The target is a plasmid stabilization protein from Methanomicrobiales: MTYTLFWTRRSEKDLAKLSADQADRIVTKIESIADDPHRTAEPCEGYPWYHQRVGKYRAVLTIDDTDLKIWVLKVGLRKNVYDR

The starting design is a 93-residue minibinder: MTEKELVEKAKAILKEVFKRNGIELKAELKKELLASGRIFRSLDVPGIPIELAGDPKRQDRSGKIVFLFFIWQNFGDLFTKEDAKRLFSIANQ

Modelled complex:
């Protein structure tokens, strides 16, 4: 069962700031988890979203099990993901 | 939950947060909040990417969370953790 991926304008801008290789690694990783995102994505305690690590980066994402949708909300360095 | 209801619930929480922090709303932001139907588009939440997300009037839980996330992202420095929990609980209604 495969989730459909969506990328917000913010997450697309975040990827555009990275090198092509880094952006490709992040996109490839997120696509690779779309069959079972709960296996590796870690819930953010107290918030309705998850983190997926990709090297030194983290993607903040939602997982909607009802409609099988994942929204990548933003991408950033591990310590800066909650900074705007 | 309708789009209007979602916006009204989010505005109520923002009003409490602003009042508690003694923050005067900027006229432009207040105008957008009062317009209600346009604020989610002006925050770039429902329209990005529009062709993948479909109609910006969608009310599924993930669409509600995307909308609420960008409200929180714009004002999150004013939110306590409890305020954030209250905001995102709207997605469960």
């Amino acid at each position: 069962m495969t989730y459909t991926l969506f990328w917000t304008r913010r997450s697309e801008k975040d990827l555009a700031k990275l090198s092509a290789d880094q952006a490709d690694r992040i996109v490839t990783k997120i696509e690779s988890i779309a069959d079972d995102p709960h296996r590796t994505a870690e819930p953010c305690e107290g918030y309705p979203w998850y983190h997926q690590r990709v090297g030194k980066y983290r993607a903040v994402l939602t997982i909607d099990d009802t409609d099988l949708k994942i929204w990548v909300l933003k991408v950033g360095l591990r310590k800066n993901v909650y900074d705007r | 939950m309708t789009e209007k209801e979602l916006v009204e619930k989010a505005k109520a929480i923002l009003k409490e947060v602003f009042k508690r922090n003694g923050i005067e709303l900027k006229a432009e932001l207040k105008k957008e909040l009062l317009a209600s139907g346009r604020i989610f588009r002006s925050l770039d939440v429902p329209g990005i990417p529009i062709e993948l997300a479909g109609d910006p009037k969608r009310q599924d839980r993930s669409g509600k969370i995307v909308f609420l996330f960008f409200i929180w992202q714009n004002f999150g420095d004013l939110f306590t953790k409890e305020d954030a929990k209250r905001l995102f609980s709207i997605a469960n209604q």

The site is a stretch of target strands bearing Thr62, Trp71, Leu73 and Lys74, bordered by a loop with Tyr47, Pro48 and Trp49. The binder lays its second helix across this largely hydrophobic surface, packing through Ile65, Val66, Phe69, Phe70 and Trp72, with help from Phe88 in its third helix. Binder Asp60 and Asp77 add salt bridges to target Lys69 and Arg84, respectively. All structures and binding effects described here are computed, not measured.

What happens when the starting design receives L52I and F69D together?

Result: The mutant underperforms the starting design in silico. Binder Leu52, in a loop, only grazes target Phe6, whereas binder Phe69 packs against target Trp49, Leu73 and Lys74. The mutant cannot be placed reliably on the target. A short, charged aspartate probably suits that hydrophobic patch poorly, though the effects of the two substitutions cannot be separated.

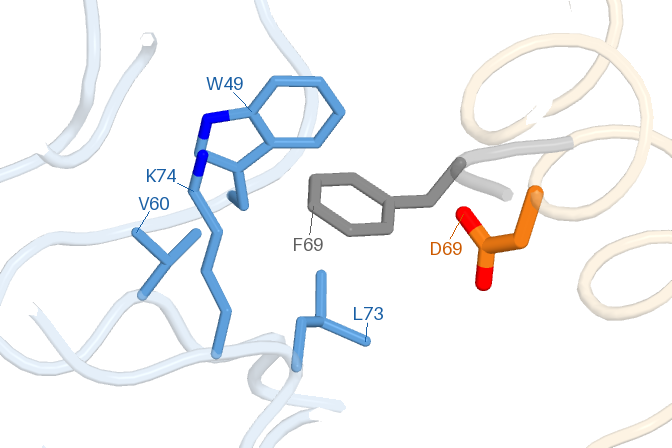
F69D laid onto the earlier design's pose, with the old side chain gray, the new one orange, and target Trp49, Val60, Leu73 and Lys74 blue. The close-ups each come from a single predicted structure, whose polar contacts are dashed; some don't hold up in repeat predictions, and the text doesn't count them.

How does the pair R58V and S62D fare?

Result: In silico, it underperforms the starting design. Binder Arg58 is a loop residue that brushes target Trp71, while Ser62, in the binder's second helix, hydrogen-bonds to target Asp64 and rests against it. No dependable pose emerges for the mutant. Aspartate would face Asp64 with a like charge, a plausible cost, although R58V may contribute.

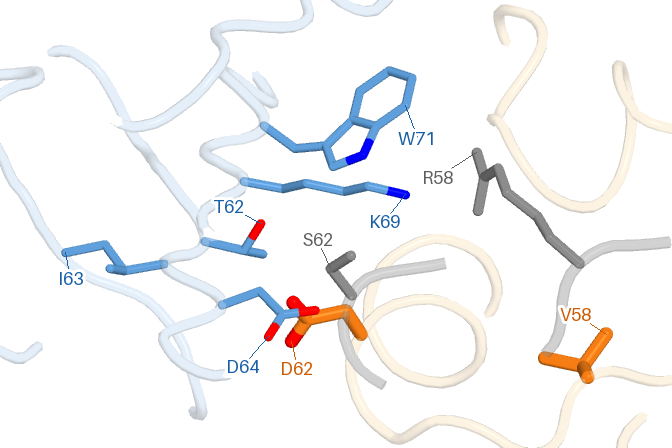
S62D and R58V, with target Thr62, Ile63, Asp64, Lys69 and Trp71.

What do W72L and Q73L do in the binder's second helix?

Result: This mutant underperforms the starting design in silico. Binder Trp72 lies against target Tyr47 and Trp49, and the backbone of binder Gln73 hydrogen-bonds to target Arg84. With leucine at both positions, the binding arrangement is uncertain. Leucine stays hydrophobic but lacks tryptophan's broad ring and glutamine's polar tip, and either loss could matter.

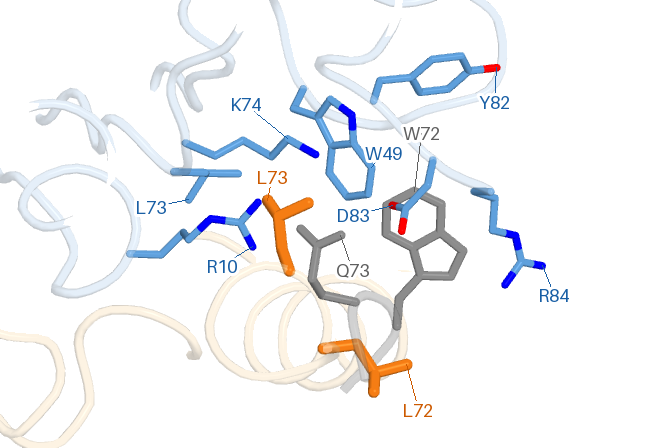
W72L and Q73L, with target residues including Trp49, Lys74, Tyr82 and Arg84.

What follows from reversing a loop charge with D60K?

Result: The reversal underperforms the starting design in silico. Binder Asp60 forms a salt bridge with target Lys69 but also sits near the acidic target residues Asp64 and Asp67. Lysine might seem to suit those acids, yet the mutant has no trustworthy pose. The pairing with Lys69 may count for more than the nearby repulsion.

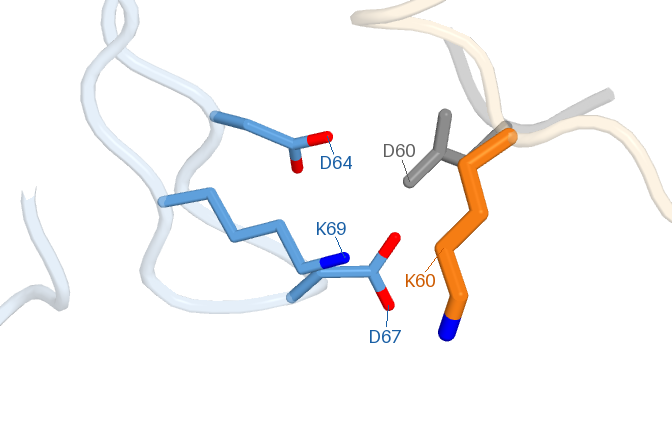
D60K, with target Asp64, Asp67 and Lys69.

How does F69M compare with the starting design?

Result: It underperforms in silico. The ring of binder Phe69 meets target Trp49, Leu73 and Lys74, and with methionine in its place the complex is no longer confidently modelled. Methionine is nonpolar but slender and flexible, which suggests that this patch needs the shape of a ring as well as hydrophobicity.

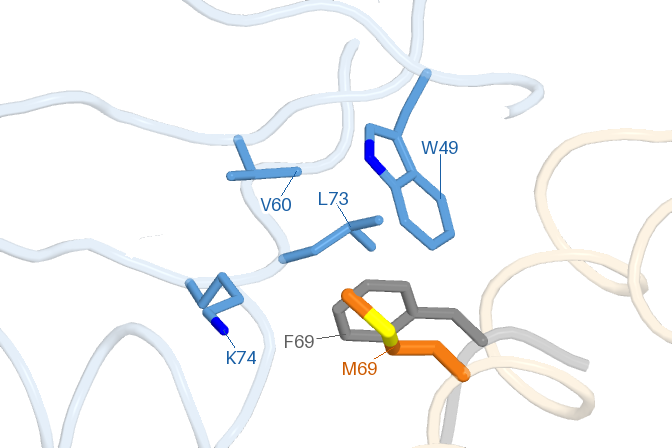
F69M, with target Trp49, Val60, Leu73 and Lys74.

What is the effect of R61K in the binder's second helix?

Result: The mutant underperforms the starting design in silico. Binder Arg61 makes only glancing contact with target Pro48 and Asp64, and the lysine version cannot be positioned with confidence. Since the positive charge is kept and the original contact is so light, the contacts do not explain the result.

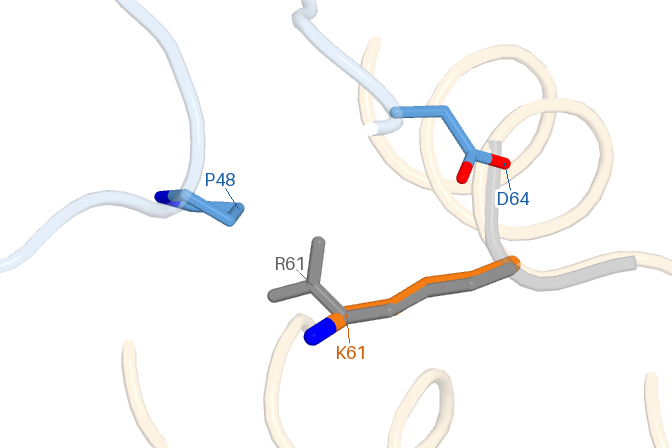
R61K, with target Pro48 and Asp64.

How does I65V, in the same helix, turn out?

Result: Valine underperforms the original isoleucine in silico. Binder Ile65 fits against target Pro48 and Thr62, while the mutant's placement is unresolved. Valine keeps the branched, nonpolar character but is one carbon smaller, so it may fall short of filling this space.

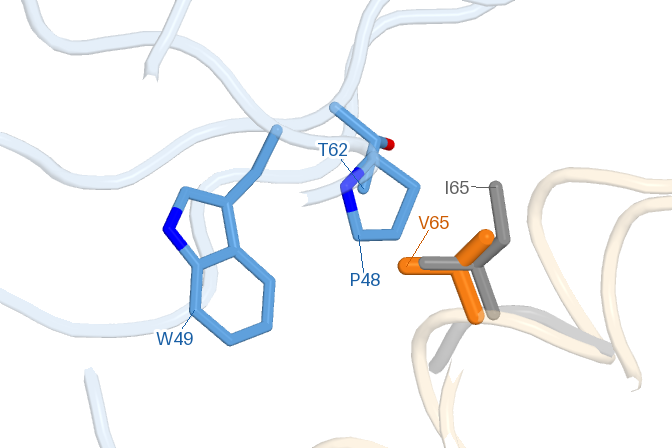
I65V, with target Pro48, Trp49 and Thr62.

What comes of combining P49V with F69S?

Result: In silico, the combination underperforms the starting design. Binder Pro49, in the third strand, has no lasting contact with the target, whereas binder Phe69 covers target Trp49, Leu73 and Lys74. The mutant yields no convincing pose. A small, polar serine would probably leave that patch uncovered, but P49V could also play a part.

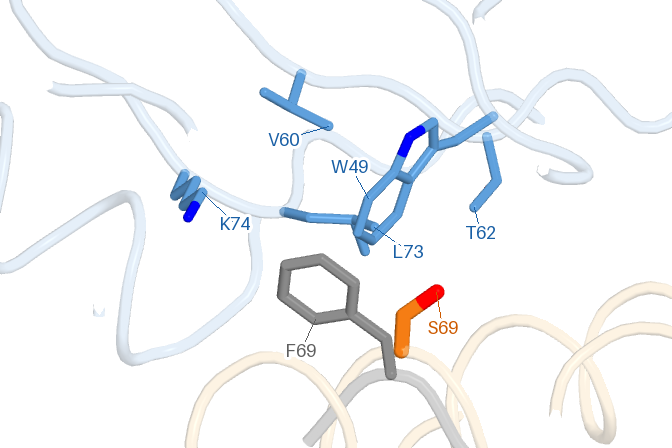
F69S, with target Trp49, Val60, Thr62, Leu73 and Lys74.

What does Q59M do in a binder loop?

Result: The mutant outperforms the starting design in silico and becomes the best design so far. Neither glutamine nor methionine at this position holds a steady contact with the target. Elsewhere, binder Val66 gains packing against target Thr8, and binder Ser62 stops packing against target Asp64. The benefit may be indirect, perhaps through the way the loop seats the neighbouring helix.

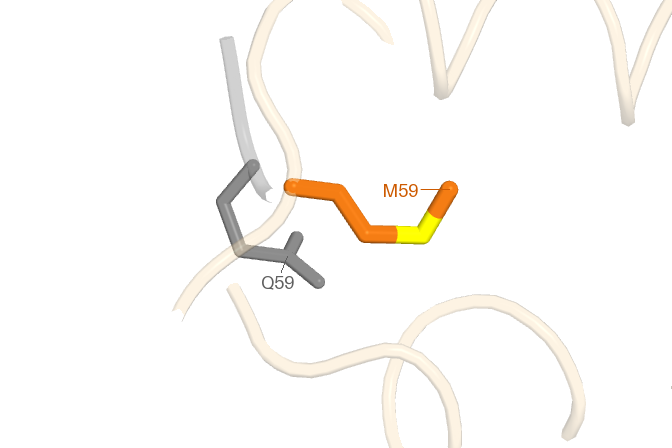
Q59M, with no target residue close enough to be drawn.

How does F69M behave with Q59M in place?

Result: It underperforms the best design so far by a wide margin in silico. In that design, binder Phe69 packs against target Trp49, Val60, Leu73 and Lys74. Methionine again leaves the pose in doubt, supporting the inference that a flexible chain is a poor stand-in for the flat ring.

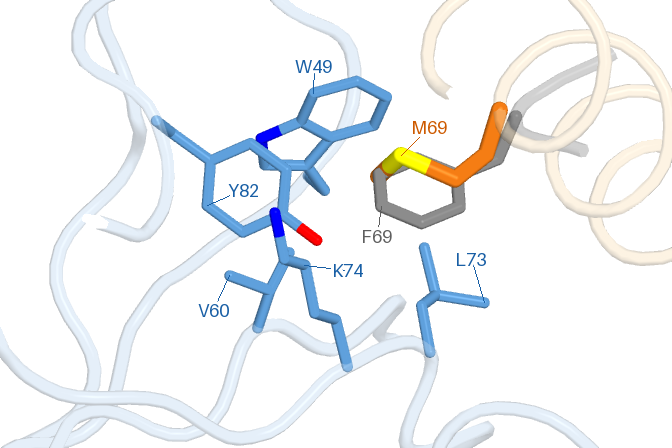
F69M, with target Trp49, Val60, Leu73, Lys74 and Tyr82.

What about F69V on the same background?

Result: This mutant greatly underperforms the best design so far in silico. It gives up the ring that lies against target Trp49, Val60, Leu73 and Lys74, and no reliable complex is predicted. Valine is probably too short to span the patch, and its branching near the backbone also tends to be unfavourable in helices.

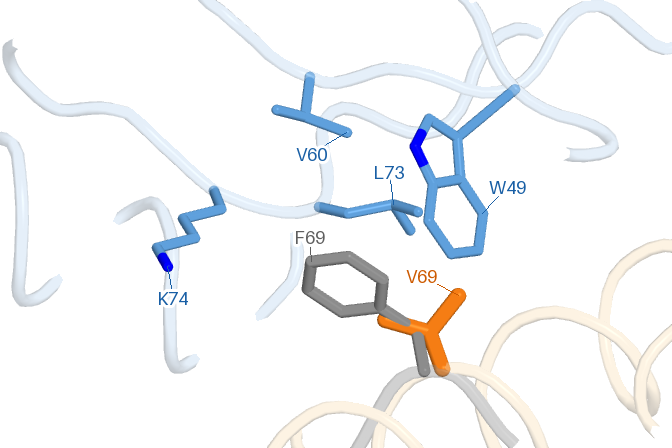
F69V, with target Trp49, Val60, Leu73 and Lys74.

What happens with R58N, next to binder Met59?

Result: In silico, the mutant outperforms the best design so far, and R58N is carried forward with Q59M. Neither the old arginine nor the new asparagine consistently touches the target here. Binder Gln73, however, gains a hydrogen bond to target Lys74. Asparagine readily adopts turn conformations and might settle the loop, though the local contacts offer no explanation.

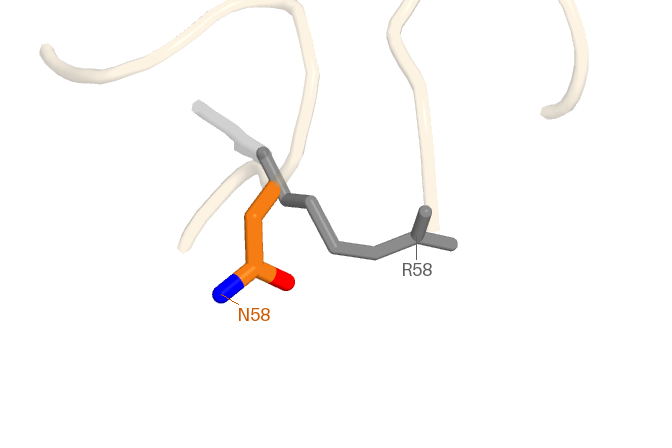
R58N, with no target residue near enough to show.

How does F75D fare in the binder's second helix?

Result: It heavily underperforms the best design so far in silico. Binder Phe75 only skims target Arg84, and although aspartate could in principle pair with arginine, the mutant has no credible pose. So slight a contact does not explain so large a loss. The phenylalanine may instead support the binder's own fold.

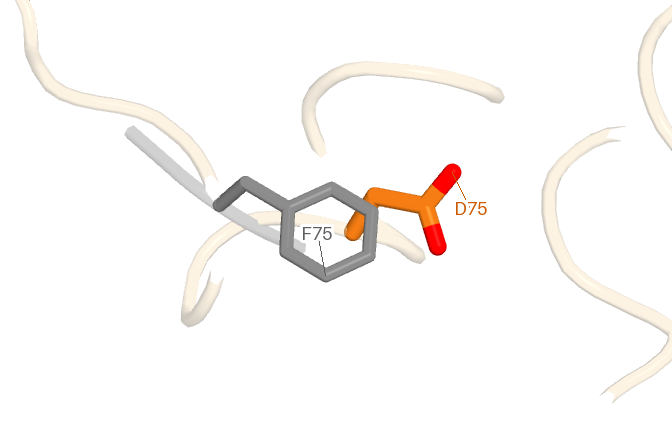
F75D, with no target residue within drawing range.

What do P46N and A84S do together?

Result: The mutant far outperforms the best design so far in silico, and both substitutions are carried forward. Binder position 46, in a loop, has no persistent target contact before or after. Binder Ala84, in the third helix, lightly touches target Tyr47, whereas serine makes no steady contact.

The new contacts appear elsewhere. Binder Glu32 and Arg38 form salt bridges with target Arg9 and Glu12, respectively, and binder Phe40 packs against Arg9. Meanwhile, binder Ser62 loses its hydrogen bond to target Asp64, and binder Trp72 loses its backbone hydrogen bond and packing with target Arg84. The binder may shift so that its strands engage the target's helix, but neither substitution can be credited alone.

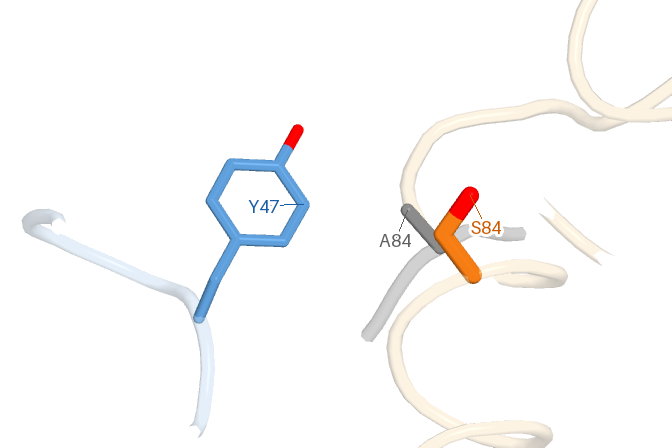
A84S, with target Tyr47.

What is the effect of R38K in the binder's second strand?

Result: The mutant roughly matches the best design so far in silico, and arginine is retained. Binder Arg38 forms a salt bridge with target Glu12, which lysine hardly reaches. That bridge alone therefore seems to add little to predicted binding, as is common for charge pairs exposed to water.

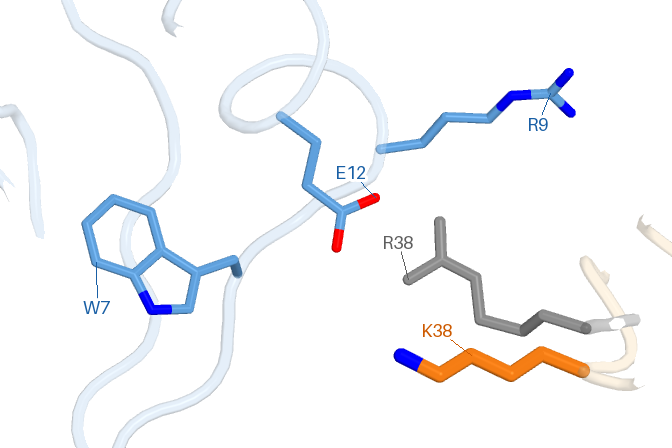
R38K, with target Trp7, Arg9 and Glu12.

How does A53V, in a binder loop, compare?

Result: In silico, it is about level with the best design so far and is not adopted. Alanine and valine both rest against target Trp71. There appears to be room for the larger side chain, but it reaches no new partner.

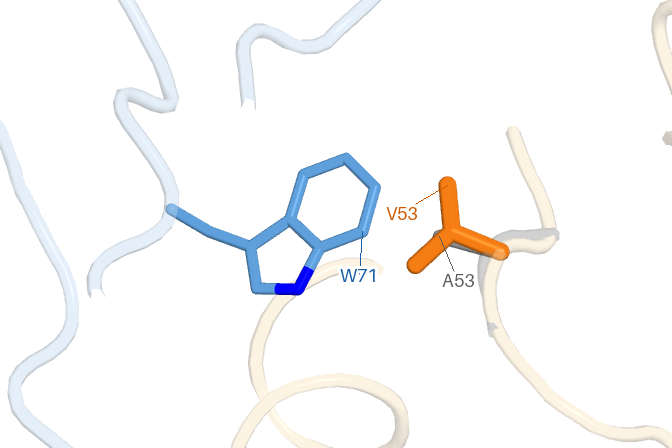
A53V, with target Trp71.

What happens when D60N is paired with F69V?

Result: The pair underperforms the best design so far by a large margin in silico. At binder position 60, asparagine gives up the salt bridge to target Lys69, but replaces the like-charge encounters with hydrogen bonds to target Asp64 and Asp67 and packs against Asp67. Binder Val69 keeps contact with target Trp49 and Leu73 but loses Val60, Lys74 and Tyr82.

Nearby, binder Phe70 loses its packing with target Lys74, while binder Trp72 and Gln73 lose their respective packing and hydrogen bond with target Tyr82. Binder Glu51 gains a hydrogen bond to the backbone of target Arg10. Because F69V alone also fares very poorly, the missing ring is the likelier cause, and the effect of D60N by itself is unknown.

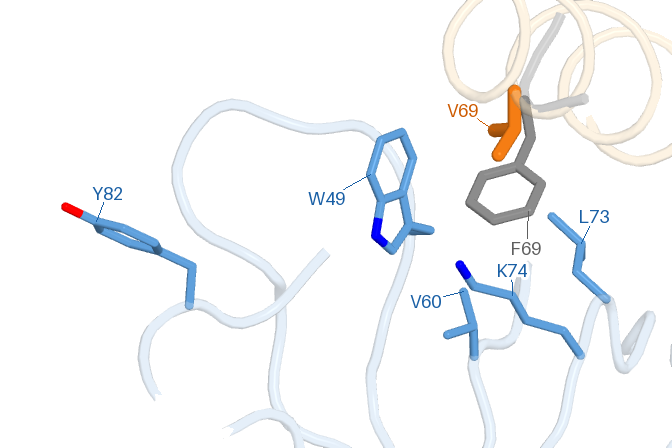
F69V, with target Trp49, Val60, Leu73, Lys74 and Tyr82.

The best design overall carries P46N, R58N, Q59M and A84S. It far outperforms the starting design in silico, and its interface is predicted with confidence.

Its sequence is: MTEKELVEKAKAILKEVFKRNGIELKAELKKELLASGRIFRSLDVNGIPIELAGDPKNMDRSGKIVFLFFIWQNFGDLFTKEDSKRLFSIANQ

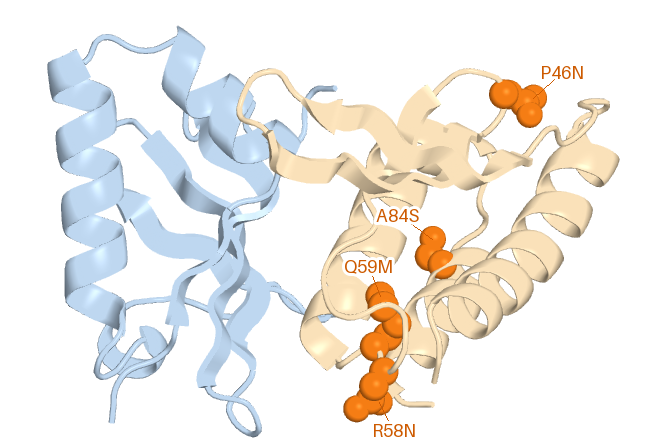
The whole final complex, with the target pale blue, the binder pale orange and the side chains that differ from the start as orange spheres.

What does this target want from a binder?

The predictions favor a helix that presents large hydrophobic side chains. The clearest case is binder Phe69, whose ring meets target Trp49, Val60, Leu73, Lys74 and Tyr82. Around it, binder Ile65 covers target Pro48 and Thr62, binder Val66 and Phe70 reach target Thr8 and Leu73, and binder Trp72 and Phe88 lie against target Tyr47 and Trp49.

Polar partners complete the modelled interface. Binder Glu32, Asp60 and Asp77 supply acids for target Arg9, Lys69 and Arg84, respectively, while binder Ser62 and Gln73 hydrogen-bond to target Thr62 and Lys74. Binder position 38 accepts arginine or lysine, and position 53 accepts alanine or valine.

The predictions disfavor replacing binder Phe69 with a smaller or more flexible side chain, shortening Ile65, reversing the charge of Asp60, and the pairs that include S62D or W72L. They also favor keeping binder Arg61 and Phe75, despite their light contacts. All the retained substitutions lie at positions with no steady target contact, so the favored approach is to preserve the aromatic centre and explore the positions that may influence how it sits.